Side-chain recognition between a minibinder and a SiaC family protein

The target is a SiaC family regulatory phosphoprotein domain-containing protein from Reichenbachiella, and the sequence used may represent just one domain of it. The site is an almost entirely helical surface that mixes nonpolar and charged side chains.

Target sequence: MEKFLSTPSHTTPYIYFNPEDELLEMKGNSTLVNAREVFGELYQALGNFKKSIYPKLQVNIQLDYFNTSTYKCLLETMIYLKEMKSAGKSIVVNWYYSMEDEDALEQGEDIAQLSGMHLNLVGV

Starting minibinder, 68 residues: PPTPEEHAEQYQRIVALIEDEGMPPEEGIALLVDFYGEIMHSGNAPEELFDQVLALMKELLARVKAAR

The predicted pose of the binder on its target:
Amino acid sequence: MEKFLSTPSHTTPYIYFNPEDELLEMKGNSTLVNAREVFGELYQALGNFKKSIYPKLQVNIQLDYFNTSTYKCLLETMIYLKEMKSAGKSIVVNWYYSMEDEDALEQGEDIAQLSGMHLNLVGV
Amino acid sequence: PPTPEEHAEQYQRIVALIEDEGMPPEEGIALLVDFYGEIMHSGNAPEELFDQVLALMKELLARVKAAR
């Protein structure tokens, strides 16, 4: 089954997707000018996962900072996940935010409401 | 698959429905999310259309928050 890995750099977050682990994980910071260049490969892998027999996915997102380009891609990721959940997969999304960062909490709430995907908002 | 022009025309019909029919903003967001997903999957929509859809979704979200 198709996997995806983004190696972290000063502009690029860590992204790990492996259906065999039932895991999608994102960490770090994202200041990508065109985040779709990185996230586009993730979307292709998610599309194949949606069609697959794998029944569930845990999603852990802990981005300390992300720009507008990445915001759009995160929303699109949540839309993909909502579609999978509606198709019968068990999808759990954990959105980790620093408890001192009220803007990060609000961003998670907004993405959940815009996408229709339930997010577990976890203060750390 | 729809052309970029057909996507733009579909978007304008959705906007008119939301604005002219007095649709509750939560229903408008749900309709726009479905459309956003459609153009995501087609691969045949310009980035400007995604930006327009997102902007309207955010505007409707602001109305939802203000009504609370």
């Amino acid at each position: 089954m198709e996997k995806f890995l983004s190696t972290p750099s000063h502009t690029t977050p860590y992204i790990y997707f492996n259906p065999e682990d039932e895991l999608l994980e994102m960490k770090g910071n994202s200041t990508l000018v065109n985040a779709r260049e990185v996230f586009g490969e993730l979307y292709q892998a998610l599309g194949n996962f949606k069609k697959s027999i794998y029944p569930k996915l845990q999603v852990n997102i802990q981005l300390d900072y992300f720009n507008t380009s990445t915001y759009k891609c995160l929303l699109e990721t949540m839309i993909y996940l909502k579609e999978m959940k509606s198709a019968g997969k068990s999808i759990v999304v954990n959105w980790y935010y620093s408890m001192e960062d009220e803007d990060a909490l609000e961003q998670g709430e907004d993405i959940a409401q815009l996408s229709g995907m339930h997010l577990n908002l976890v203060g750390v | 698959p729809p052309t970029p022009e057909e996507h733009a025309e579909q978007y304008q019909r959705i906007v008119a429905l939301i604005e002219d029919e007095g649709m509750p903003p939560e229903e408008g967001i749900a309709l726009l999310v479905d459309f956003y997903g459609e153009i995501m999957h087609s691969g045949n929509a310009p980035e400007e259309l995604f930006d327009q859809v997102l902007a309207l979704m955010k505007e409707l979200l602001a109305r939802v928050k203000a009504a609370r």

The binder's second helix lies against target Glu76, Ile79, Tyr80, Glu83 and Leu114. Its third helix runs from target Arg36, past Lys72 and Tyr71, to Glu106, Asp110, Gln113 and Leu114. All structures and binding effects described here are predicted by computation, and none is measured in a laboratory. Each trial makes one or two swaps in the template, meaning the best design so far.

1. Phe50Asp and Asp51Gly alter neighbours in the binder's third helix, where Phe50 grazes target Arg36 and Glu76, and Asp51 forms a salt bridge with target Lys72. Of the two designs, the template is predicted to be the better binder by far. The variant cannot be placed on the target with confidence. A lost charge pair and a helix-loosening glycine are plausible causes, as is the loss of the ring, but their effects cannot be separated.

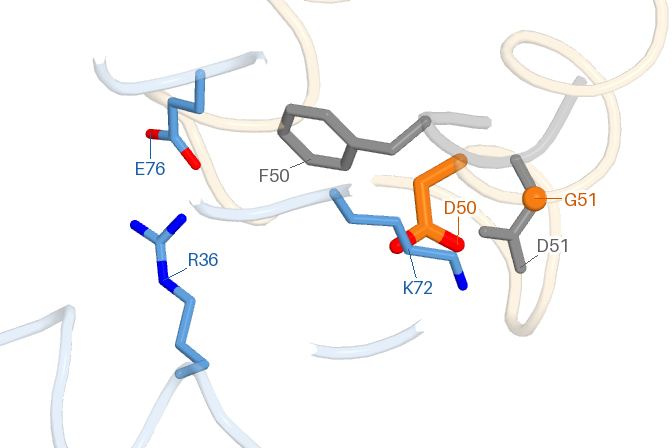
Phe50Asp and Asp51Gly, with old side chains in gray, new ones in orange, and target Arg36, Lys72 and Glu76 in blue. Here and below, any dashes link polar atoms that lie close in one sampled model; the text goes by what most predictions agree on, which may be fewer bonds.

2. His41Asp replaces a second-helix residue that rests against target Tyr80 and Glu83 and hydrogen-bonds to the latter. The computed verdict is an impaired binder, and the template stands. The aspartate finds a salt bridge with target Lys50, and binder Arg68 gains a hydrogen bond to target Gln113. However, the histidine's contacts are gone and a negative charge now sits near Glu83, which probably outweighs both gains.

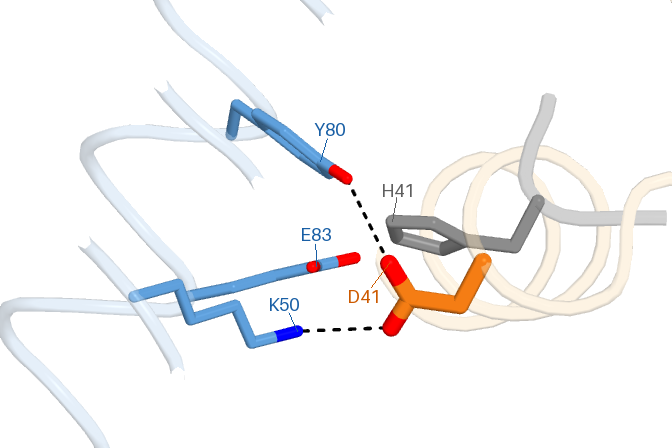
His41Asp beside target Lys50, Tyr80 and Glu83.

3. Tyr36Phe removes the hydroxyl from a second-helix residue that hydrogen-bonds to target Glu76 and lies against both Glu76 and Ile79. In the model, the variant looks neither better nor worse than the template, which is retained. The phenylalanine keeps both packing partners and adds target Leu75, while binder Asp51 settles against target Lys72. Either the hydrogen bond is worth little or the extra packing makes up for it.

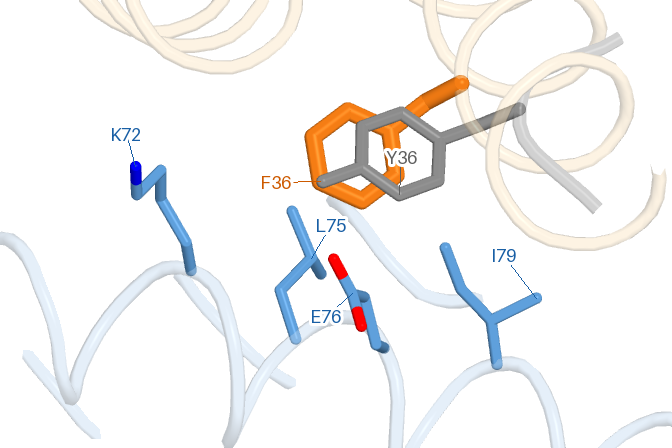
Tyr36Phe among target Lys72, Leu75, Glu76 and Ile79.

4. Leu54Phe enlarges a third-helix side chain that sits against target Tyr71 and Lys72. With this swap installed, the design is expected to prove a superior binder, and it becomes the template. Phe54 holds the old contacts and extends to target Leu75, which binder Met57 now meets as well. Fuller coverage of this nonpolar residue, shielding it from water, is the likely benefit.

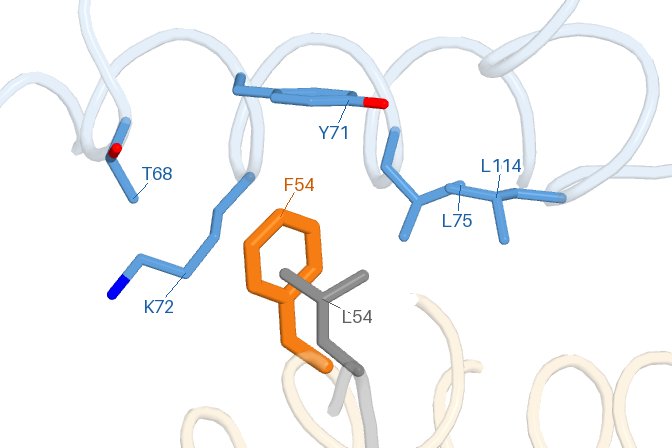
Leu54Phe with target Thr68, Tyr71, Lys72, Leu75 and Leu114.

5. Val33Asn puts an amide in the second helix where valine contacts target Ile79. The swap is predicted to leave the design a stronger binder and is carried forward. Asn33 hydrogen-bonds to target Lys82 and to the backbone of Leu114 and Ser115, and it nestles against Ser115. Binder Tyr36 also reaches target Leu75. Backbone groups near the end of a helix often lack partners, and the amide appears well placed to supply them.

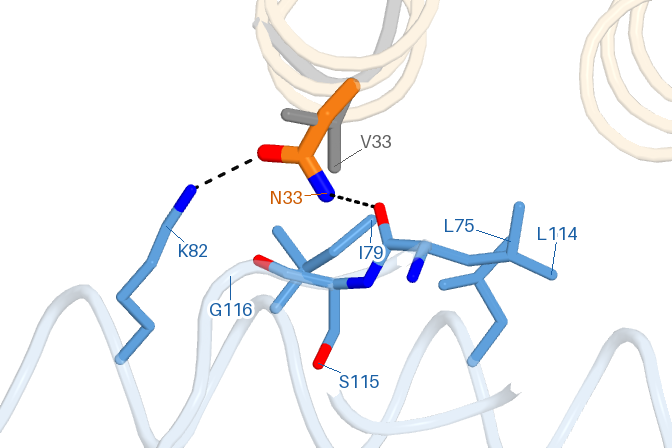
Val33Asn near target Ile79, Lys82, Leu114 and Ser115.

6. Phe50Glu places an acid in the third helix where the ring only brushes target Arg36 and Glu76. The complex is predicted to form less readily, so the swap is dropped. Glu50 pairs with Arg36 but lies close to the like charge of Glu76, and binder Glu47 loses its salt bridges to target Arg36 and Lys72. The new pair seems to displace existing ones while adding repulsion.

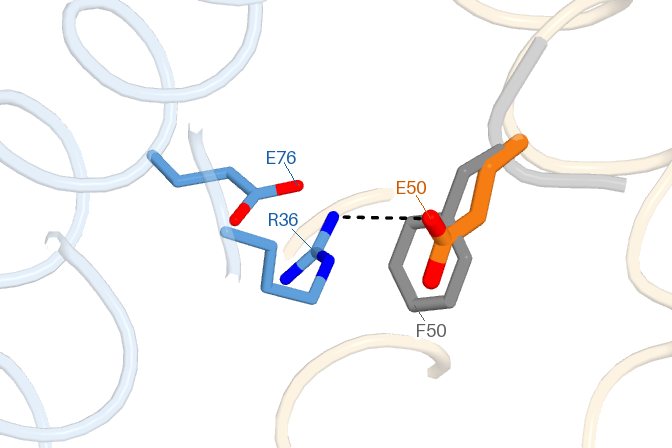
Phe50Glu beside target Arg36 and Glu76.

7. Met57Tyr exchanges a flexible third-helix side chain, in contact with target Leu75 and Leu114, for a rigid ring. Between template and variant, the predicted advantage lies heavily with the template. Tyrosine touches the same two leucines, but binder Asn33 loses its packing against target Ser115, and binder Tyr36 parts from Leu75. The ring may fit poorly enough to disturb the seating of the second helix.

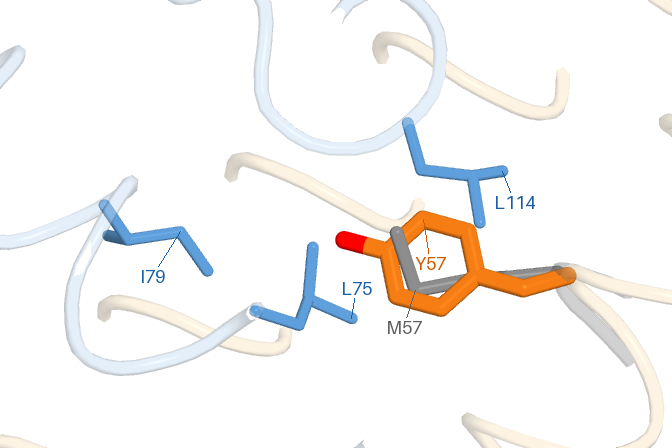
Met57Tyr with target Leu75, Ile79 and Leu114.

8. Met40Asn and Glu47Trp come together. Met40, in the second helix, covers target Glu76, Ile79 and Tyr80, while Glu47, in the third, forms salt bridges with target Arg36 and Lys72. The predicted verdict is a severely impaired binder, and neither swap is kept. Asn40 scarcely reaches Glu76, and Trp47 only skims Arg36. Binder His41 loses its packing against target Tyr80 and Glu83, as does binder Tyr36 against target Leu75. Lost packing and lost charge pairing may both contribute.

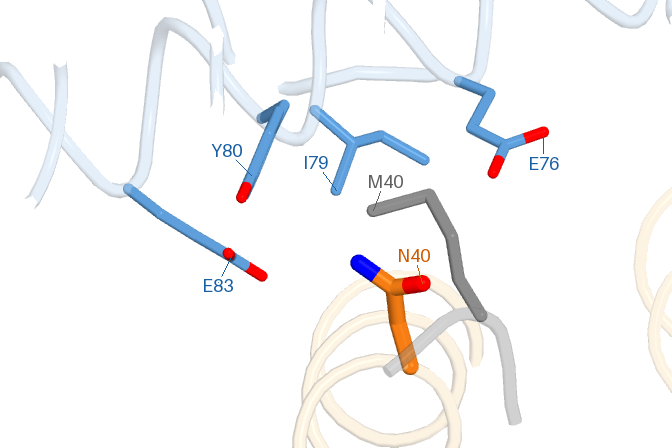
Met40Asn near target Glu76, Ile79, Tyr80 and Glu83.

9. Ile29Phe introduces a ring where the second helix meets target Leu114. The modelled variant looks like a worse binder than the template and is set aside. Phe29 contacts target Gln113 as well as Leu114, but binder Met57 loses Leu114, and binder Arg68 loses the hydrogen bond it makes to Gln113 in this template. This particular ring may gain its contact at the expense of other binder residues.

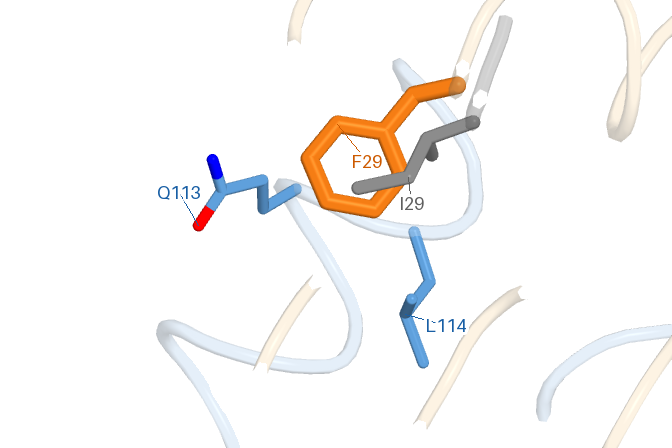
Ile29Phe beside target Gln113 and Leu114.

10. Met40Phe substitutes an aromatic side chain for the methionine lying across target Glu76, Ile79 and Tyr80. With it installed, the design is expected to prove an equivalent binder, and the template is unchanged. Phe40 keeps Glu76 and Tyr80 and trades Ile79 for target Tyr43, while binder Asn33 loses its hydrogen bond to target Lys82. Either large nonpolar side chain apparently serves here.

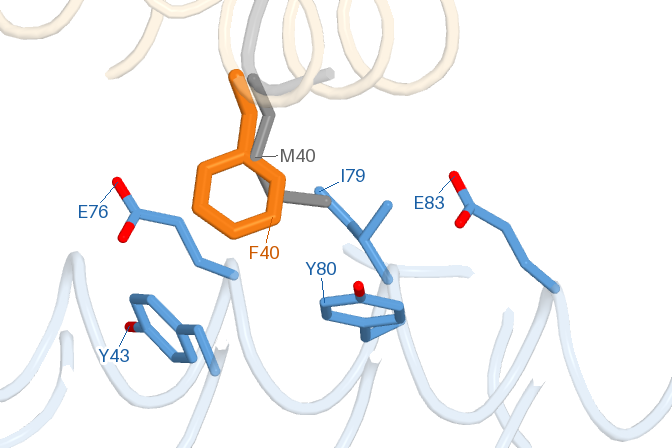
Met40Phe among target Tyr43, Glu76, Ile79 and Tyr80.

11. Gly37His adds a side chain where the second helix passes lightly over target Ile79 and Glu83, and Glu47Gln neutralizes the partner of target Arg36 and Lys72. The pair is predicted to leave the design a weaker binder and is not adopted. His37 rests on Ile79, whereas Gln47 retains only a glancing contact with Arg36. Binder Asn33, Tyr36 and His41 lose their respective contacts with target Lys82, Leu75 and Tyr80. Crowding by the histidine, the missing charge, or both could be responsible.

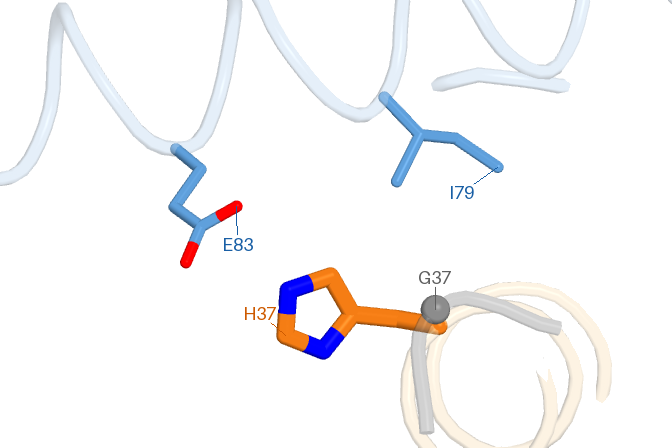
Gly37His next to target Ile79 and Glu83.

12. Asn33His replaces the amide that hydrogen-bonds to target Lys82 and the backbone of Leu114 and Ser115. Upon this swap, the complex is expected to form less readily, so asparagine stays. His33 lies against target Ile79 and Ser115 and keeps the bond to the Ser115 backbone, but not those to Lys82 and Leu114. Binder Phe54 picks up target Thr68. The ring probably matches this polar site less well than the amide does.

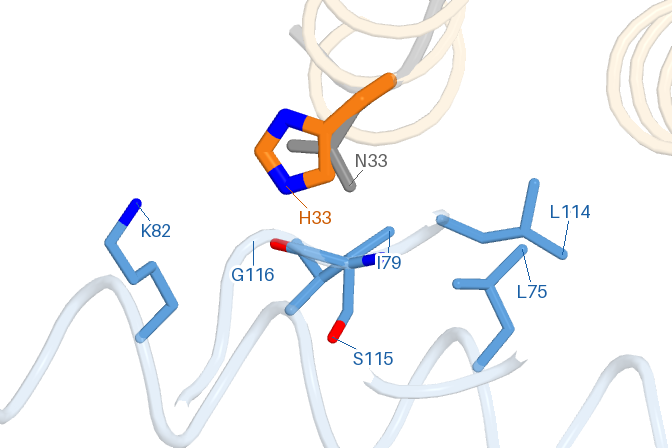
Asn33His with target Ile79, Lys82, Leu114 and Ser115.

13. Ile29Tyr and Phe54Glu alter both contacting helices, where Ile29 touches target Leu114 and Phe54 spans target Tyr71, Lys72 and Leu75. Of the two designs, the template is by far the better predicted binder. No reliable arrangement of the variant's complex emerges. Burying a carboxylate on the surface that Phe54 covers would be costly, although a contribution from the tyrosine cannot be excluded.

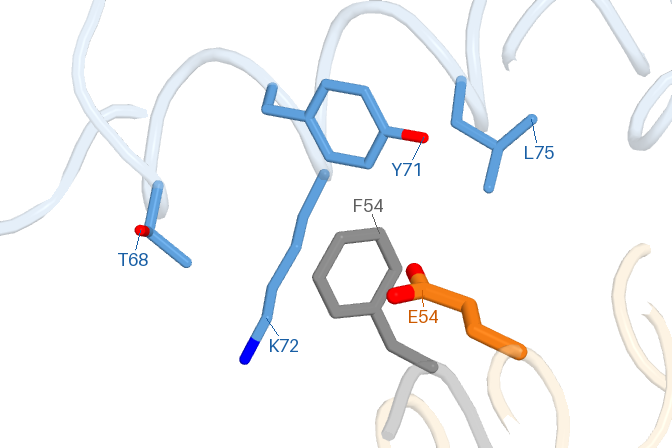
Phe54Glu near target Thr68, Tyr71, Lys72 and Leu75.

14. Tyr36Trp accompanies Leu61Lys. Tyr36 lies on target Leu75, Glu76 and Ile79 and hydrogen-bonds to Glu76, while Leu61, in the third helix, contacts target Asp110, Gln113 and Leu114. The computed verdict is an impaired binder, and the template holds. Trp36 preserves the tyrosine's interactions and adds target Lys72. Lys61 keeps the leucine's partners, forming a salt bridge with Asp110 and a hydrogen bond with Gln113, but binder Lys65 and Arg68 lose those very interactions. The lysine may merely compete with its neighbours, though neither swap is tested alone.

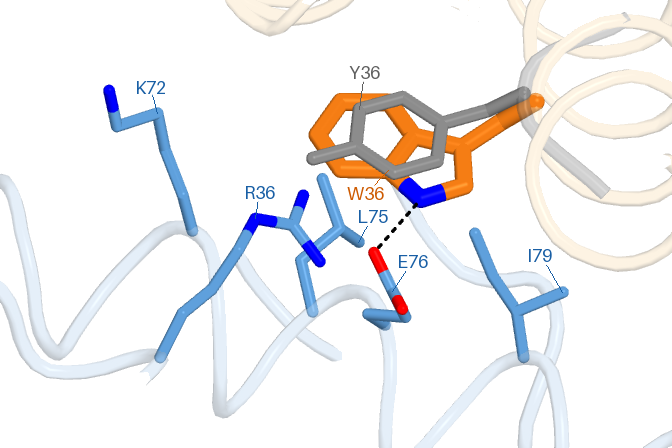
Tyr36Trp among target Lys72, Leu75, Glu76 and Ile79.

15. Tyr36Trp is now paired with Lys58Arg. The tyrosine again starts against target Leu75, Glu76 and Ile79, and Lys58, in the third helix, leans on target Tyr71. In the prediction, the variant looks like a better binder, and both swaps enter the template. Trp36 keeps the tyrosine's packing and its hydrogen bond to Glu76, Arg58 only grazes Tyr71, and binder Met40 parts from Ile79. These contacts do not explain the gain. The contrast with trial 14 suggests that the accompanying swap matters, without showing what tryptophan does alone.

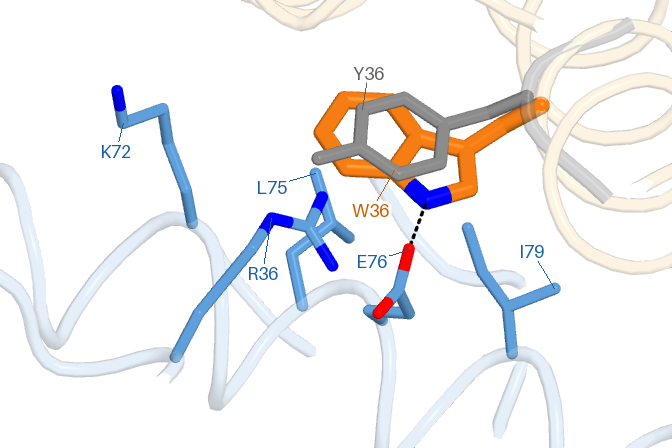
Tyr36Trp with target Arg36, Lys72, Leu75, Glu76 and Ile79.

16. Glu47Asp shortens the acid paired with target Arg36 and Lys72, and Phe54Tyr adds a hydroxyl to the ring on target Tyr71, Lys72 and Leu75. With both installed, the design is expected to bind about as well, and neither is kept. Asp47 loses the salt bridges and hardly reaches Arg36, while Tyr54 retains the ring's contacts. Binder Met57 loses Leu75, but binder Arg58 gains a hydrogen bond to Tyr71 and a salt bridge with target Asp110, which may offset the losses.

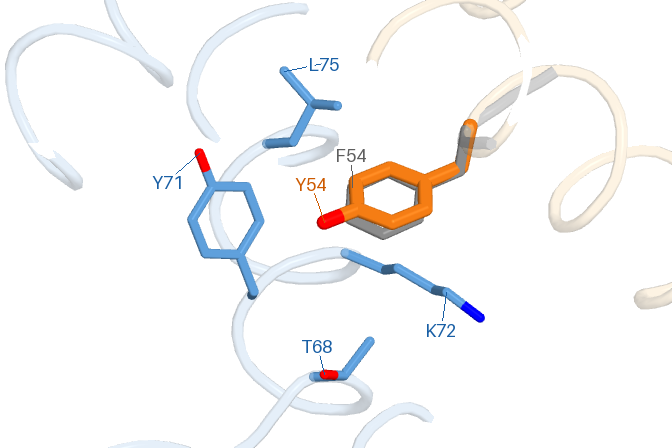
Phe54Tyr beside target Thr68, Tyr71, Lys72 and Leu75.

17. Ile29Trp greatly enlarges the second-helix side chain touching target Leu114. The swap is predicted to leave an equally good binder, so isoleucine remains. Trp29 adds target Gln113, and binder Met40 and Phe54 gain target Ile79 and Thr68, respectively. Against this, binder Asn33 loses its contact with Ile79 and its bond to the target Ser115 backbone, and binder Met57 loses target Leu75. The changes seem to cancel, so size alone is unlikely to explain the result with phenylalanine in trial 9.

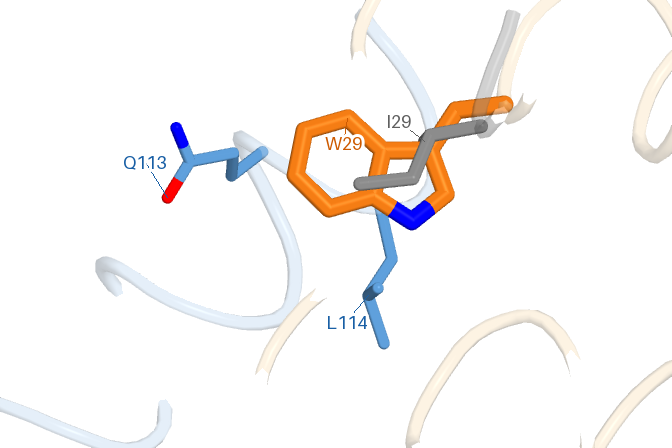
Ile29Trp next to target Gln113 and Leu114.

18. Phe54Met puts a flexible chain in place of the ring covering target Tyr71, Lys72 and Leu75. Neither template nor variant is predicted to be the better binder, and the template stays. Methionine reaches the same residues, although binder Met57 loses Leu75. The advantage over the original leucine therefore seems to come from reaching Leu75 rather than from aromaticity.

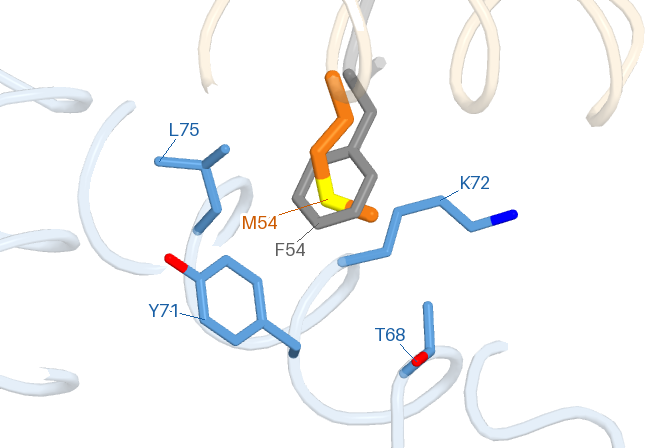
Phe54Met with target Thr68, Tyr71, Lys72 and Leu75.

The best design is the template from trial 15, carrying Val33Asn, Tyr36Trp, Leu54Phe and Lys58Arg. It is predicted to bind far better than the starting design, and its interface is modelled with confidence.

Final sequence: PPTPEEHAEQYQRIVALIEDEGMPPEEGIALLNDFWGEIMHSGNAPEELFDQVFALMRELLARVKAAR

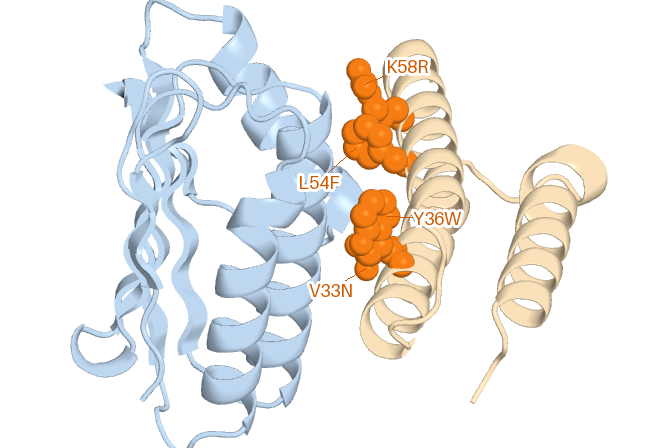
The whole final complex, with the target in pale blue, the binder in pale orange, and side chains that differ from the start as orange spheres.

The predictions favor a binder that covers target Tyr71, Leu75, Ile79, Tyr80 and Leu114 with largely nonpolar side chains. Binder position 54 does best with an uncharged residue that reaches Leu75, such as phenylalanine or methionine. Position 36 accommodates aromatic rings, with tryptophan favored in company with Arg58, and position 40 accepts methionine or phenylalanine. Position 57 strongly prefers methionine to tyrosine, while position 29 tolerates isoleucine or tryptophan but fares worse with phenylalanine.

Among polar contacts, the predictions favor binder Asn33 against the target backbone at Leu114 and Ser115, and binder His41 against target Tyr80 and Glu83. Binder Glu47 and Asp51 complement the target's basic Arg36 and Lys72, while binder Lys65 and Arg68 engage target Glu106, Asp110 and Gln113. Acids at binder positions 41 and 50, close to the target's own glutamates, are best avoided. On the weaker evidence of paired swaps, so are a charge at 54 or 61, a short polar residue at 40, a bulky one at 37, and loss of the acid at 47 or 51. A new salt bridge brings no predicted gain in these trials when it takes a partner from another binder residue or places like charges together.